Student: How does a binder hold on to a surface where greasy side chains sit among charged and polar ones? The target is a DUF952 domain-containing protein from Pseudomonadota, and the binder is an 89-residue minibinder.

Target sequence: MTSSPLEAGGNPLLIDAPWWTCADICGKAMARIHDDERTKMNATIYKIVPALLWQEARRAGQFAGAPVDLADGFIHFSTRDQVTETAARHFEGQTDLLLVAVDPNSLGDKLIYEPSRGGALFPHLYAPLTLDAVLWEKPLPLGADGSHVFPELAP

Starting binder: MTFKEAMEYIKKEAEKYLDKDSKMEWVNFLSEGFKMQLKVKEEDPGWEHFTAFMGLQLAIAAEYRKRRAARRARRRENGEEDEEDDPLQ

A model of the two together, with the target as the first chain:
């Protein structure tokens, strides 16, 4: 059962706390990282994001997630070895994308490597991404052959 | 469209998607909400409008996840096969 507050005229985040303004802010309790994930925690991780959505994150001072991240309850990242396949599988044909490089060491224990596509471990962040964790943002243009042209990736 | 029209549309339409099992339909709905935010150009979208859009999207997403988790828990209690989610990663 849900209700919509038709009378919210001010800051609707705080007024007439209906289900859509008082939804749980804290993520669910997550299992601890398995020991074999430690070898991957120092390497740069990457997010492919529409440039306009990223502009909103910069305005806000943090990135709360793309629609798919909001649906799953965590921000999806890819490692260097995963990101080109991520682009091919989920961003085919899309333009106006950015590749955002993030320092995993600045994200703390809310960054968890979990099994996903093909059983491989993917970095998942159970918190908003603060912009001070961002190493760089570079265009991810669509090339003539229909695949995206990646900038140099950090080792 | 105006800010109020966009907010009312999103609130009204969200109810259609909160109980859907198709994650892709849900992600598409959220994507349209973000696109509508970009189309609110008749008024300068100040910080208050941005905050309101983000808060609404976050609240809708949190409710979707809550209901999806509840559906999955009920299926497991009944011995039913879990519905496979579309991988988005």
């Amino acid at each position: 059962m849900t209700s919509s507050p038709l009378e919210a005229g001010g800051n609707p985040l705080l007024i007439d706390a209906p289900w859509w303004t008082c939804a749980d802010i804290c993520g669910k309790a997550m299992a601890r990282i398995h020991d074999d994930e430690r070898t991957k925690m120092n390497a740069t991780i990457y997010k492919i994001v529409p440039a306009l959505l990223w502009q909103e994150a910069r305005r806000a001072g943090q990135f709360a997630g793309a629609p798919v991240d909001l649906a799953d309850g965590f921000i999806h990242f890819s490692t260097r070895d995963q990101v080109t396949e991520t682009a091919a599988r989920h961003f085919e044909g899309q333009t106006d994308l950015l590749l955002v490089a993030v320092d995993p060491n600045s994200l703390g224990d809310k960054l968890i490597y979990e099994p996903s596509r093909g059983g491989a471990l993917f970095p998942h962040l159970y918190a908003p991404l603060t912009l001070d964790a961002v190493l760089w943002e570079k265009p991810l243009p669509l090339g003539a052959d229909g695949s995206h042209v990646f900038p140099e990736l950090a080792p | 469209m105006t800010f109020k029209e966009a907010m009312e549309y999103i609130k009204k339409e969200a109810e259609k998607y909160l109980d859907k099992d198709s994650k892709m339909e849900w992600v598409n709905f959220l994507s349209e909400g973000f696109k509508m935010q970009l189309k609110v150009k008749e008024e300068d979208p100040g910080w208050e409008h941005f905050t309101a859009f983000m808060g609404l999207q976050l609240a809708i997403a949190a409710e979707y996840r809550k209901r999806r988790a509840a559906r999955r828990a009920r299926r497991r209690e009944n011995g039913e096969e879990d519905e496979e989610d579309d991988p988005l990663q």

Tutor: It has to cover the hydrocarbon while giving partners to any polar groups it takes away from water. Every structure and outcome here is computed from a predicted interface, not measured.

At the start, binder helices 2 and 3 lie across the target's L52 to E56 and P67 to G73 stretches. The binder's tail reaches target H76, H90 and their neighbors. All edits are to the binder, each made on the best design so far.

Student: What does V27W, in helix 2, do?

Tutor: It is predicted to weaken binding. Valine rests against target V68, whereas the tryptophan candidate has no reliable placement on the target. The large ring may be hard to accommodate.

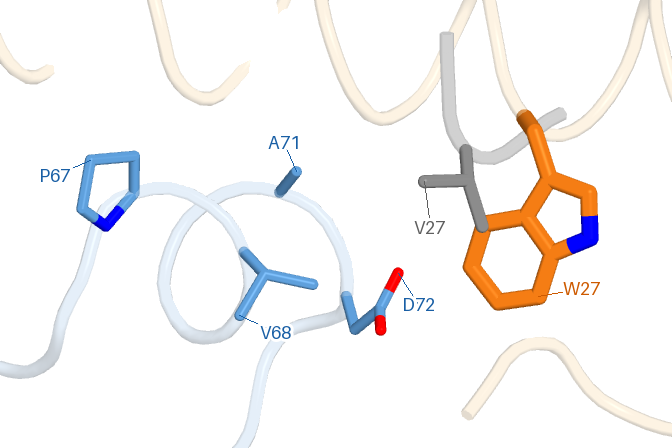
The V27W edit, with the old side chain gray, the new one orange, and target P67, V68, A71 and D72 blue. Each close-up shows one of several predicted models, with close polar atoms joined by dashes; a bond that most other predictions lack is treated as absent in the text.

Student: And K23Q, a turn earlier?

Tutor: That candidate is less likely to bind, by the model. Lysine forms a salt bridge with target D72, which neutral glutamine cannot reproduce. Losing the charge pair is a plausible cause, though the new arrangement is uncertain.

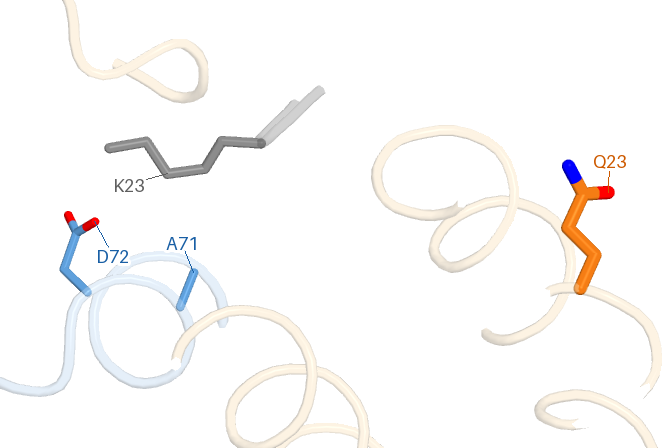
K23Q beside target A71 and D72, with the variant laid onto the earlier pose.

Student: What about L58I in helix 3 together with L88F in the tail?

Tutor: The pair is predicted to strengthen binding, and both edits carry forward. Isoleucine keeps leucine's contact with target L70 and adds A64. Phenylalanine stays against target V68 and also reaches H90, whose ring can suit an aromatic neighbor. The binder shifts, and its F34 leaves target L70. Neither edit can be credited alone.

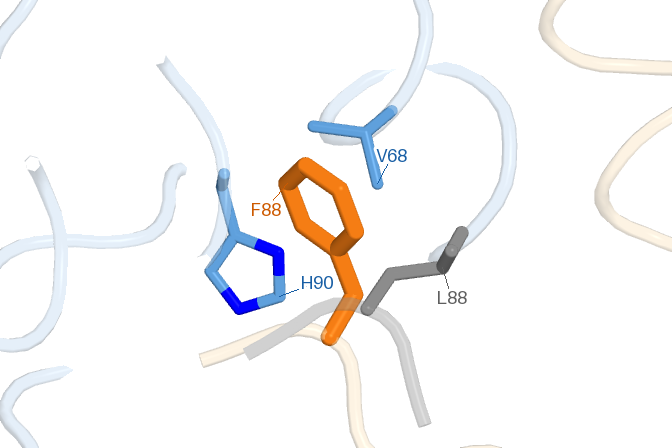
L88F with target V68 and H90, the old binder laid onto the new pose.

Student: How does S31L fare, in helix 2?

Tutor: By the model, it is far less likely to bind. Serine only grazes target P67, and with leucine no dependable complex emerges. Perhaps there is room only for something small.

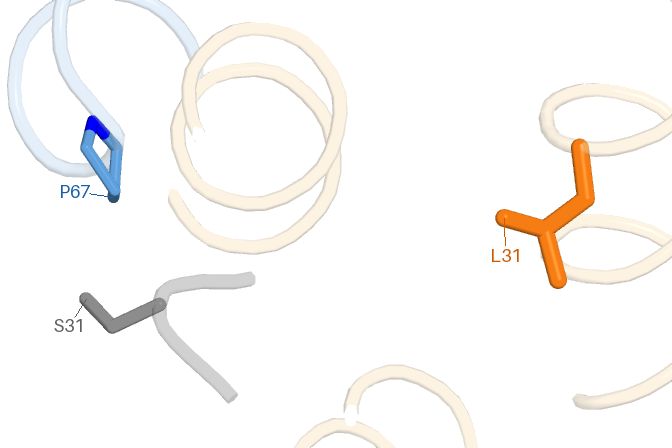
S31L near target P67, with the variant placed on the earlier pose.

Student: And its neighbor, L30K?

Tutor: Predicted binding weakens sharply. Leucine covers the nonpolar ring of target P67. The lysine candidate's position is unresolved, but putting a charge against that ring would probably be costly.

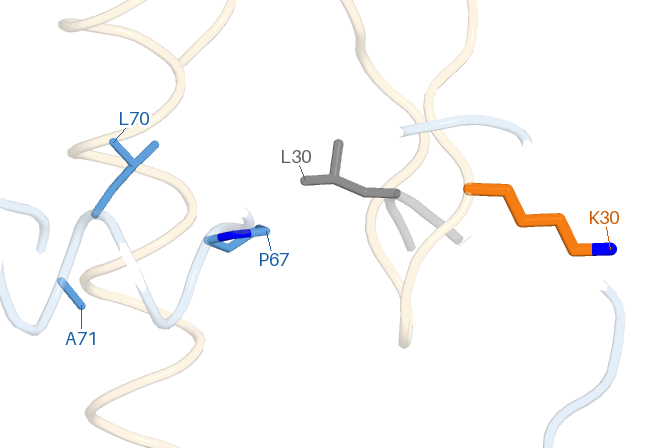
L30K with target P67, L70 and A71.

Student: Suppose helix 3 takes both F50R and R65M.

Tutor: The model makes that candidate much less likely to bind. F50 leans on target E56, while R65 hydrogen-bonds to the backbone of target L70 and lies along A71 and G73. Methionine's side chain cannot donate that bond. Arginine near E56 might look attractive, but no trustworthy structure supports a pairing, and the two effects cannot be separated.

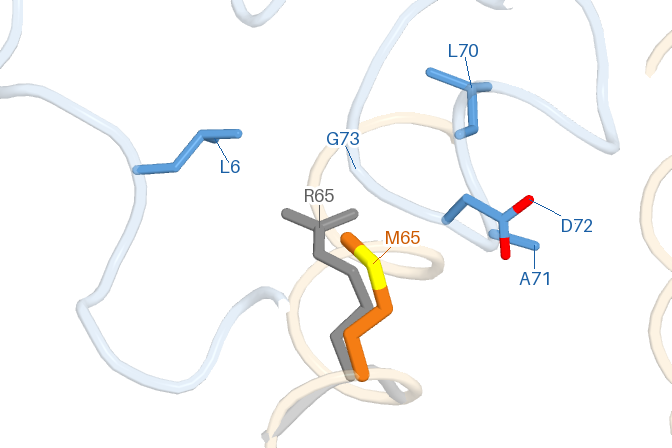
R65M near target L70, A71, D72 and G73, with the variant overlaid on the earlier pose.

Student: What happens with F88E in the tail?

Tutor: Predicted binding is about unchanged, so F88 stays. The binder moves, and its last two residues roughly trade jobs. Where phenylalanine touches target V68 and H90, glutamate instead hydrogen-bonds to target H76, S116 and H124. Binder Q89 gives up target H76 and F77 and settles against V68, H90 and F91. That exchange may explain why so drastic an edit is tolerated.

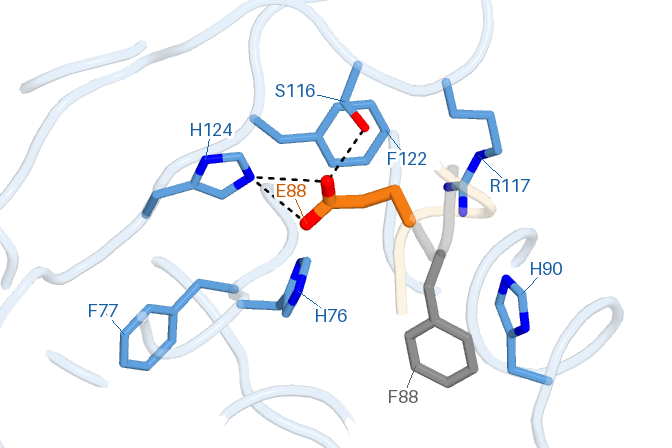
F88E among target H76, H90, S116, R117, F122 and H124.

Student: What about I58F with R65S, both in helix 3?

Tutor: Together they are predicted to weaken binding greatly, leaving no clear docking position. Phenylalanine may crowd target A64 and L70, where isoleucine fits, and serine is probably too short to reach the L70 backbone as arginine does. Either could be responsible.

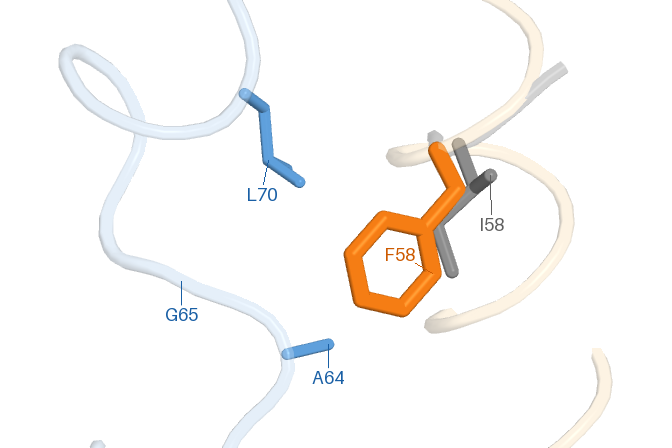
I58F with target A64, G65 and L70, the variant set onto the earlier pose.

Student: And R65E by itself?

Tutor: It is far less likely to bind, by the model. No reliable structure shows the new contacts, but glutamate cannot donate arginine's hydrogen bond to target L70, and it would bring negative charge near target D72. This single edit indicates that position 65 matters in its own right.

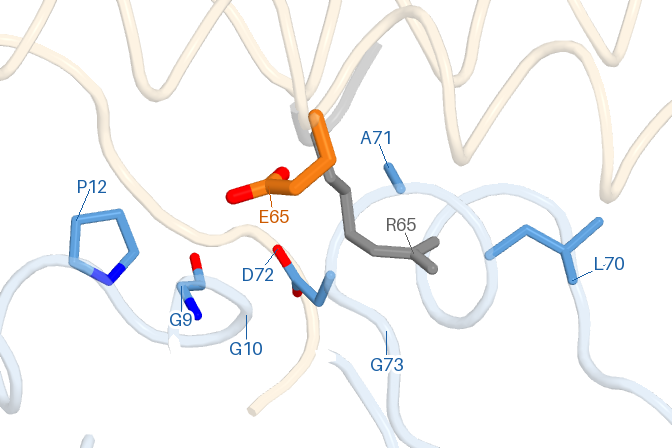
R65E near target L70, A71, D72 and G73, with the variant superimposed on the earlier pose.

Student: What does W26F do in helix 2?

Tutor: It is predicted to strengthen binding greatly, and it joins the best design so far. Both rings sit against target A71, although the binder repositions. A smaller ring may let the helix settle more comfortably, but the contacts don't explain a gain this large.

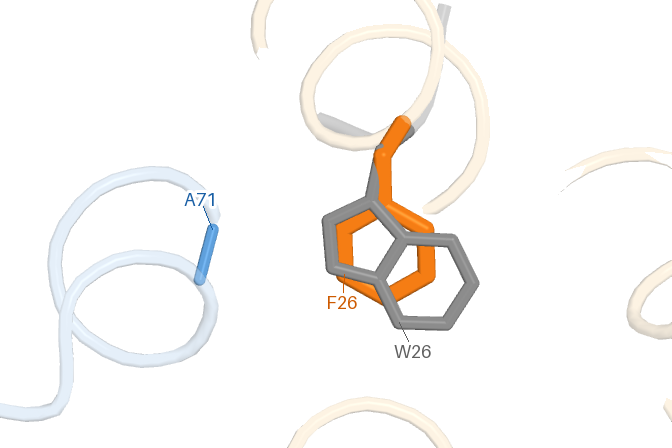
W26F beside target A71.

Student: And the same swap in the loop before helix 3, W47F?

Tutor: The candidate is about as likely to bind as before, by the model, so W47 remains. Tryptophan touches target Q55, E56 and R59, while phenylalanine keeps only R59. The extra contacts seem to contribute little.

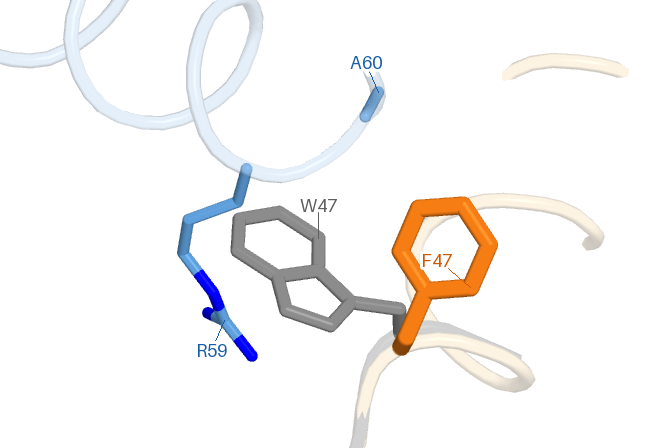
W47F with target R59 and A60, the old binder overlaid on the new pose.

Student: How does V27W fare with F26 in place?

Tutor: Again it is predicted to weaken binding. Valine now meets both target P67 and V68, but tryptophan meets only V68. The binder shifts and gains contacts elsewhere, including L30 with target A71, while its K23 no longer nestles against target D72. Both comparisons suggest that position 27 prefers a compact side chain.

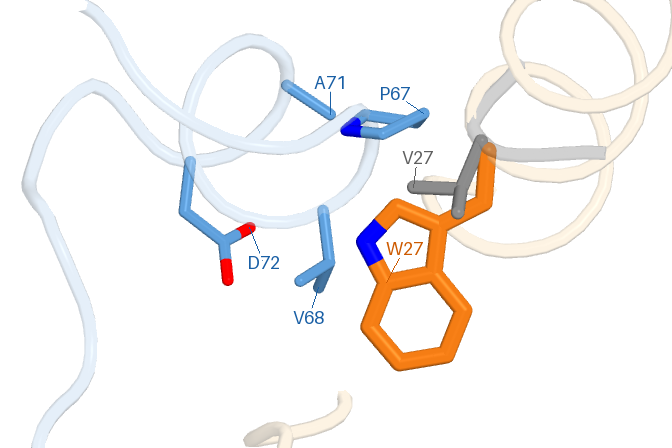
V27W with target P67, V68, A71 and D72, the old binder placed on the new pose.

Student: What about A61M in helix 3 plus F88Y in the tail?

Tutor: Binding becomes much less likely, by the model, and the binder's placement is uncertain. Alanine sits against target L70, where methionine may be too long. F88 lies among target V68, H76, H90 and F91, where an added hydroxyl might lack room or a partner. This candidate cannot distinguish those explanations.

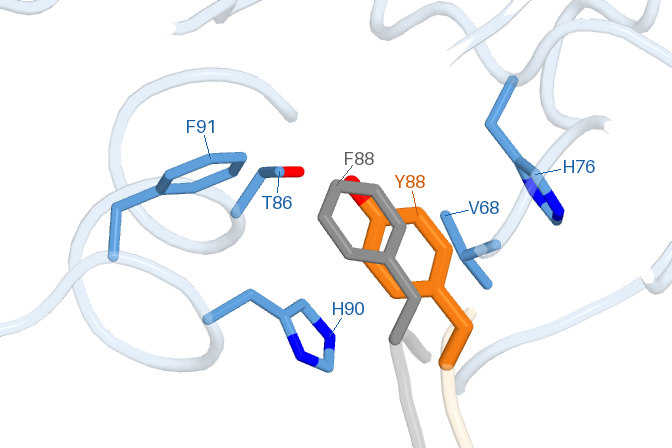
F88Y among target V68, H76, T86, H90 and F91.

Student: And L30F in helix 2 with Q89I at the tail's tip?

Tutor: That combination is predicted to weaken binding substantially. Phenylalanine keeps leucine's contact with target P67 and adds L70, but binder V27 loses P67. Isoleucine still touches target H76 and F122 and adds T86, while its backbone hydrogen bond moves from target R117 to S116. It cannot make glutamine's side-chain bond to H76. That loss may matter, though neither edit is isolated.

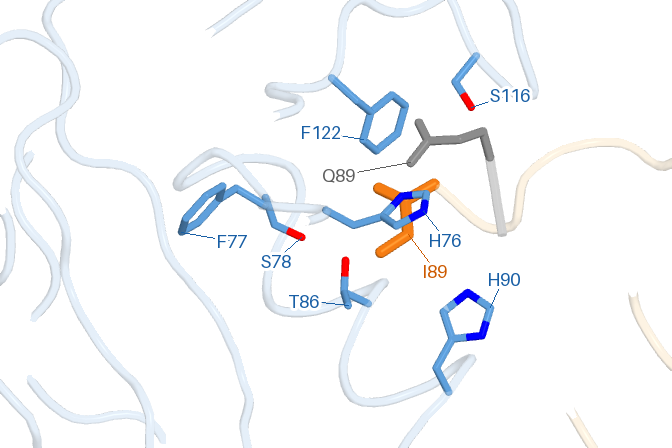
Q89I near target H76, T86, S116 and F122, the old binder laid onto the new pose.

Student: What does Q37Y do, in helix 2?

Tutor: It makes binding more likely, by the model, and is kept. Glutamine has no consistent partner, whereas tyrosine lies against target E56 and hydrogen-bonds to it. A ring bearing a hydroxyl plausibly suits both the carbon stem and the charged tip of glutamate. Binder F34 and K41 also close in on E56, and F34 gains target L52, while binder W47 stops resting against target R59.

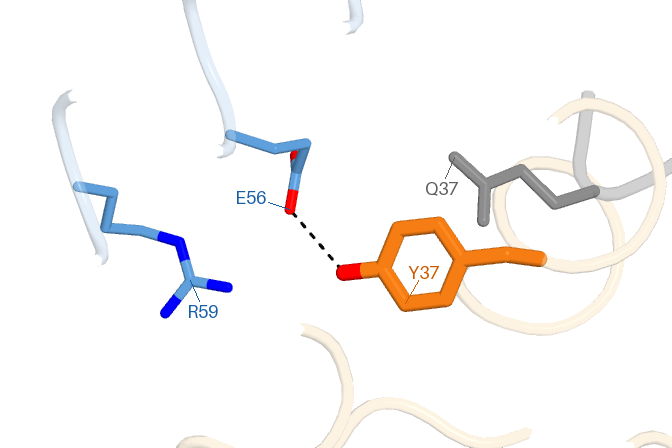
Q37Y with target E56 and R59.

Student: Which design comes out best overall?

Tutor: The one carrying W26F, Q37Y, L58I and L88F. By the model, it is far more likely to bind than the start, and its interface is confidently predicted.

Final binder: MTFKEAMEYIKKEAEKYLDKDSKMEFVNFLSEGFKMYLKVKEEDPGWEHFTAFMGLQIAIAAEYRKRRAARRARRRENGEEDEEDDPFQ

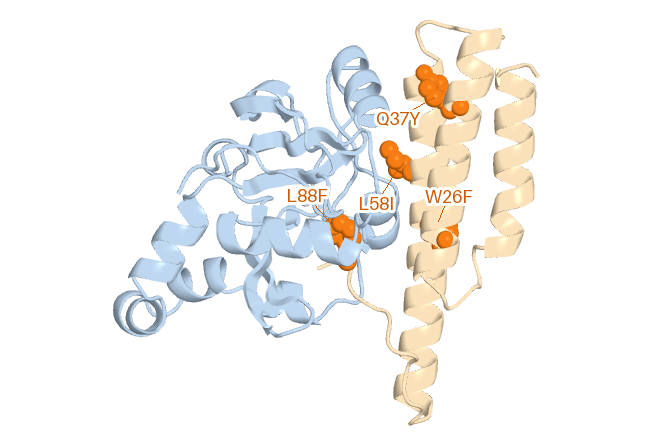
The final complex, with the target pale blue, the binder pale orange, and side chains that differ from the start as orange spheres.

Student: So what does this target want from a binder?

Tutor: The predictions favor fitted nonpolar side chains over target P67, V68, L70 and A71, supplied by binder F26, V27, L30 and A61. Beside these, they favor binder K23 pairing with target D72 and binder R65 bonding to the L70 backbone.

Around target L52, L53 and E56, the favored design offers nonpolar F34, L38 and F50, with a hydrogen bond from Y37 and a salt bridge from K41 to E56. Its tail combines aromatic F88 near target H90 with polar Q89 bonding to target H76, although glutamate at 88 does about as well through rearrangement.

The predictions argue against bulk at binder positions 27 and 31, tryptophan at 26, lysine at 30, and giving up the positive side chains at 23 and 65. Caution about enlarging 58 or 61, or making 89 nonpolar, rests only on paired edits.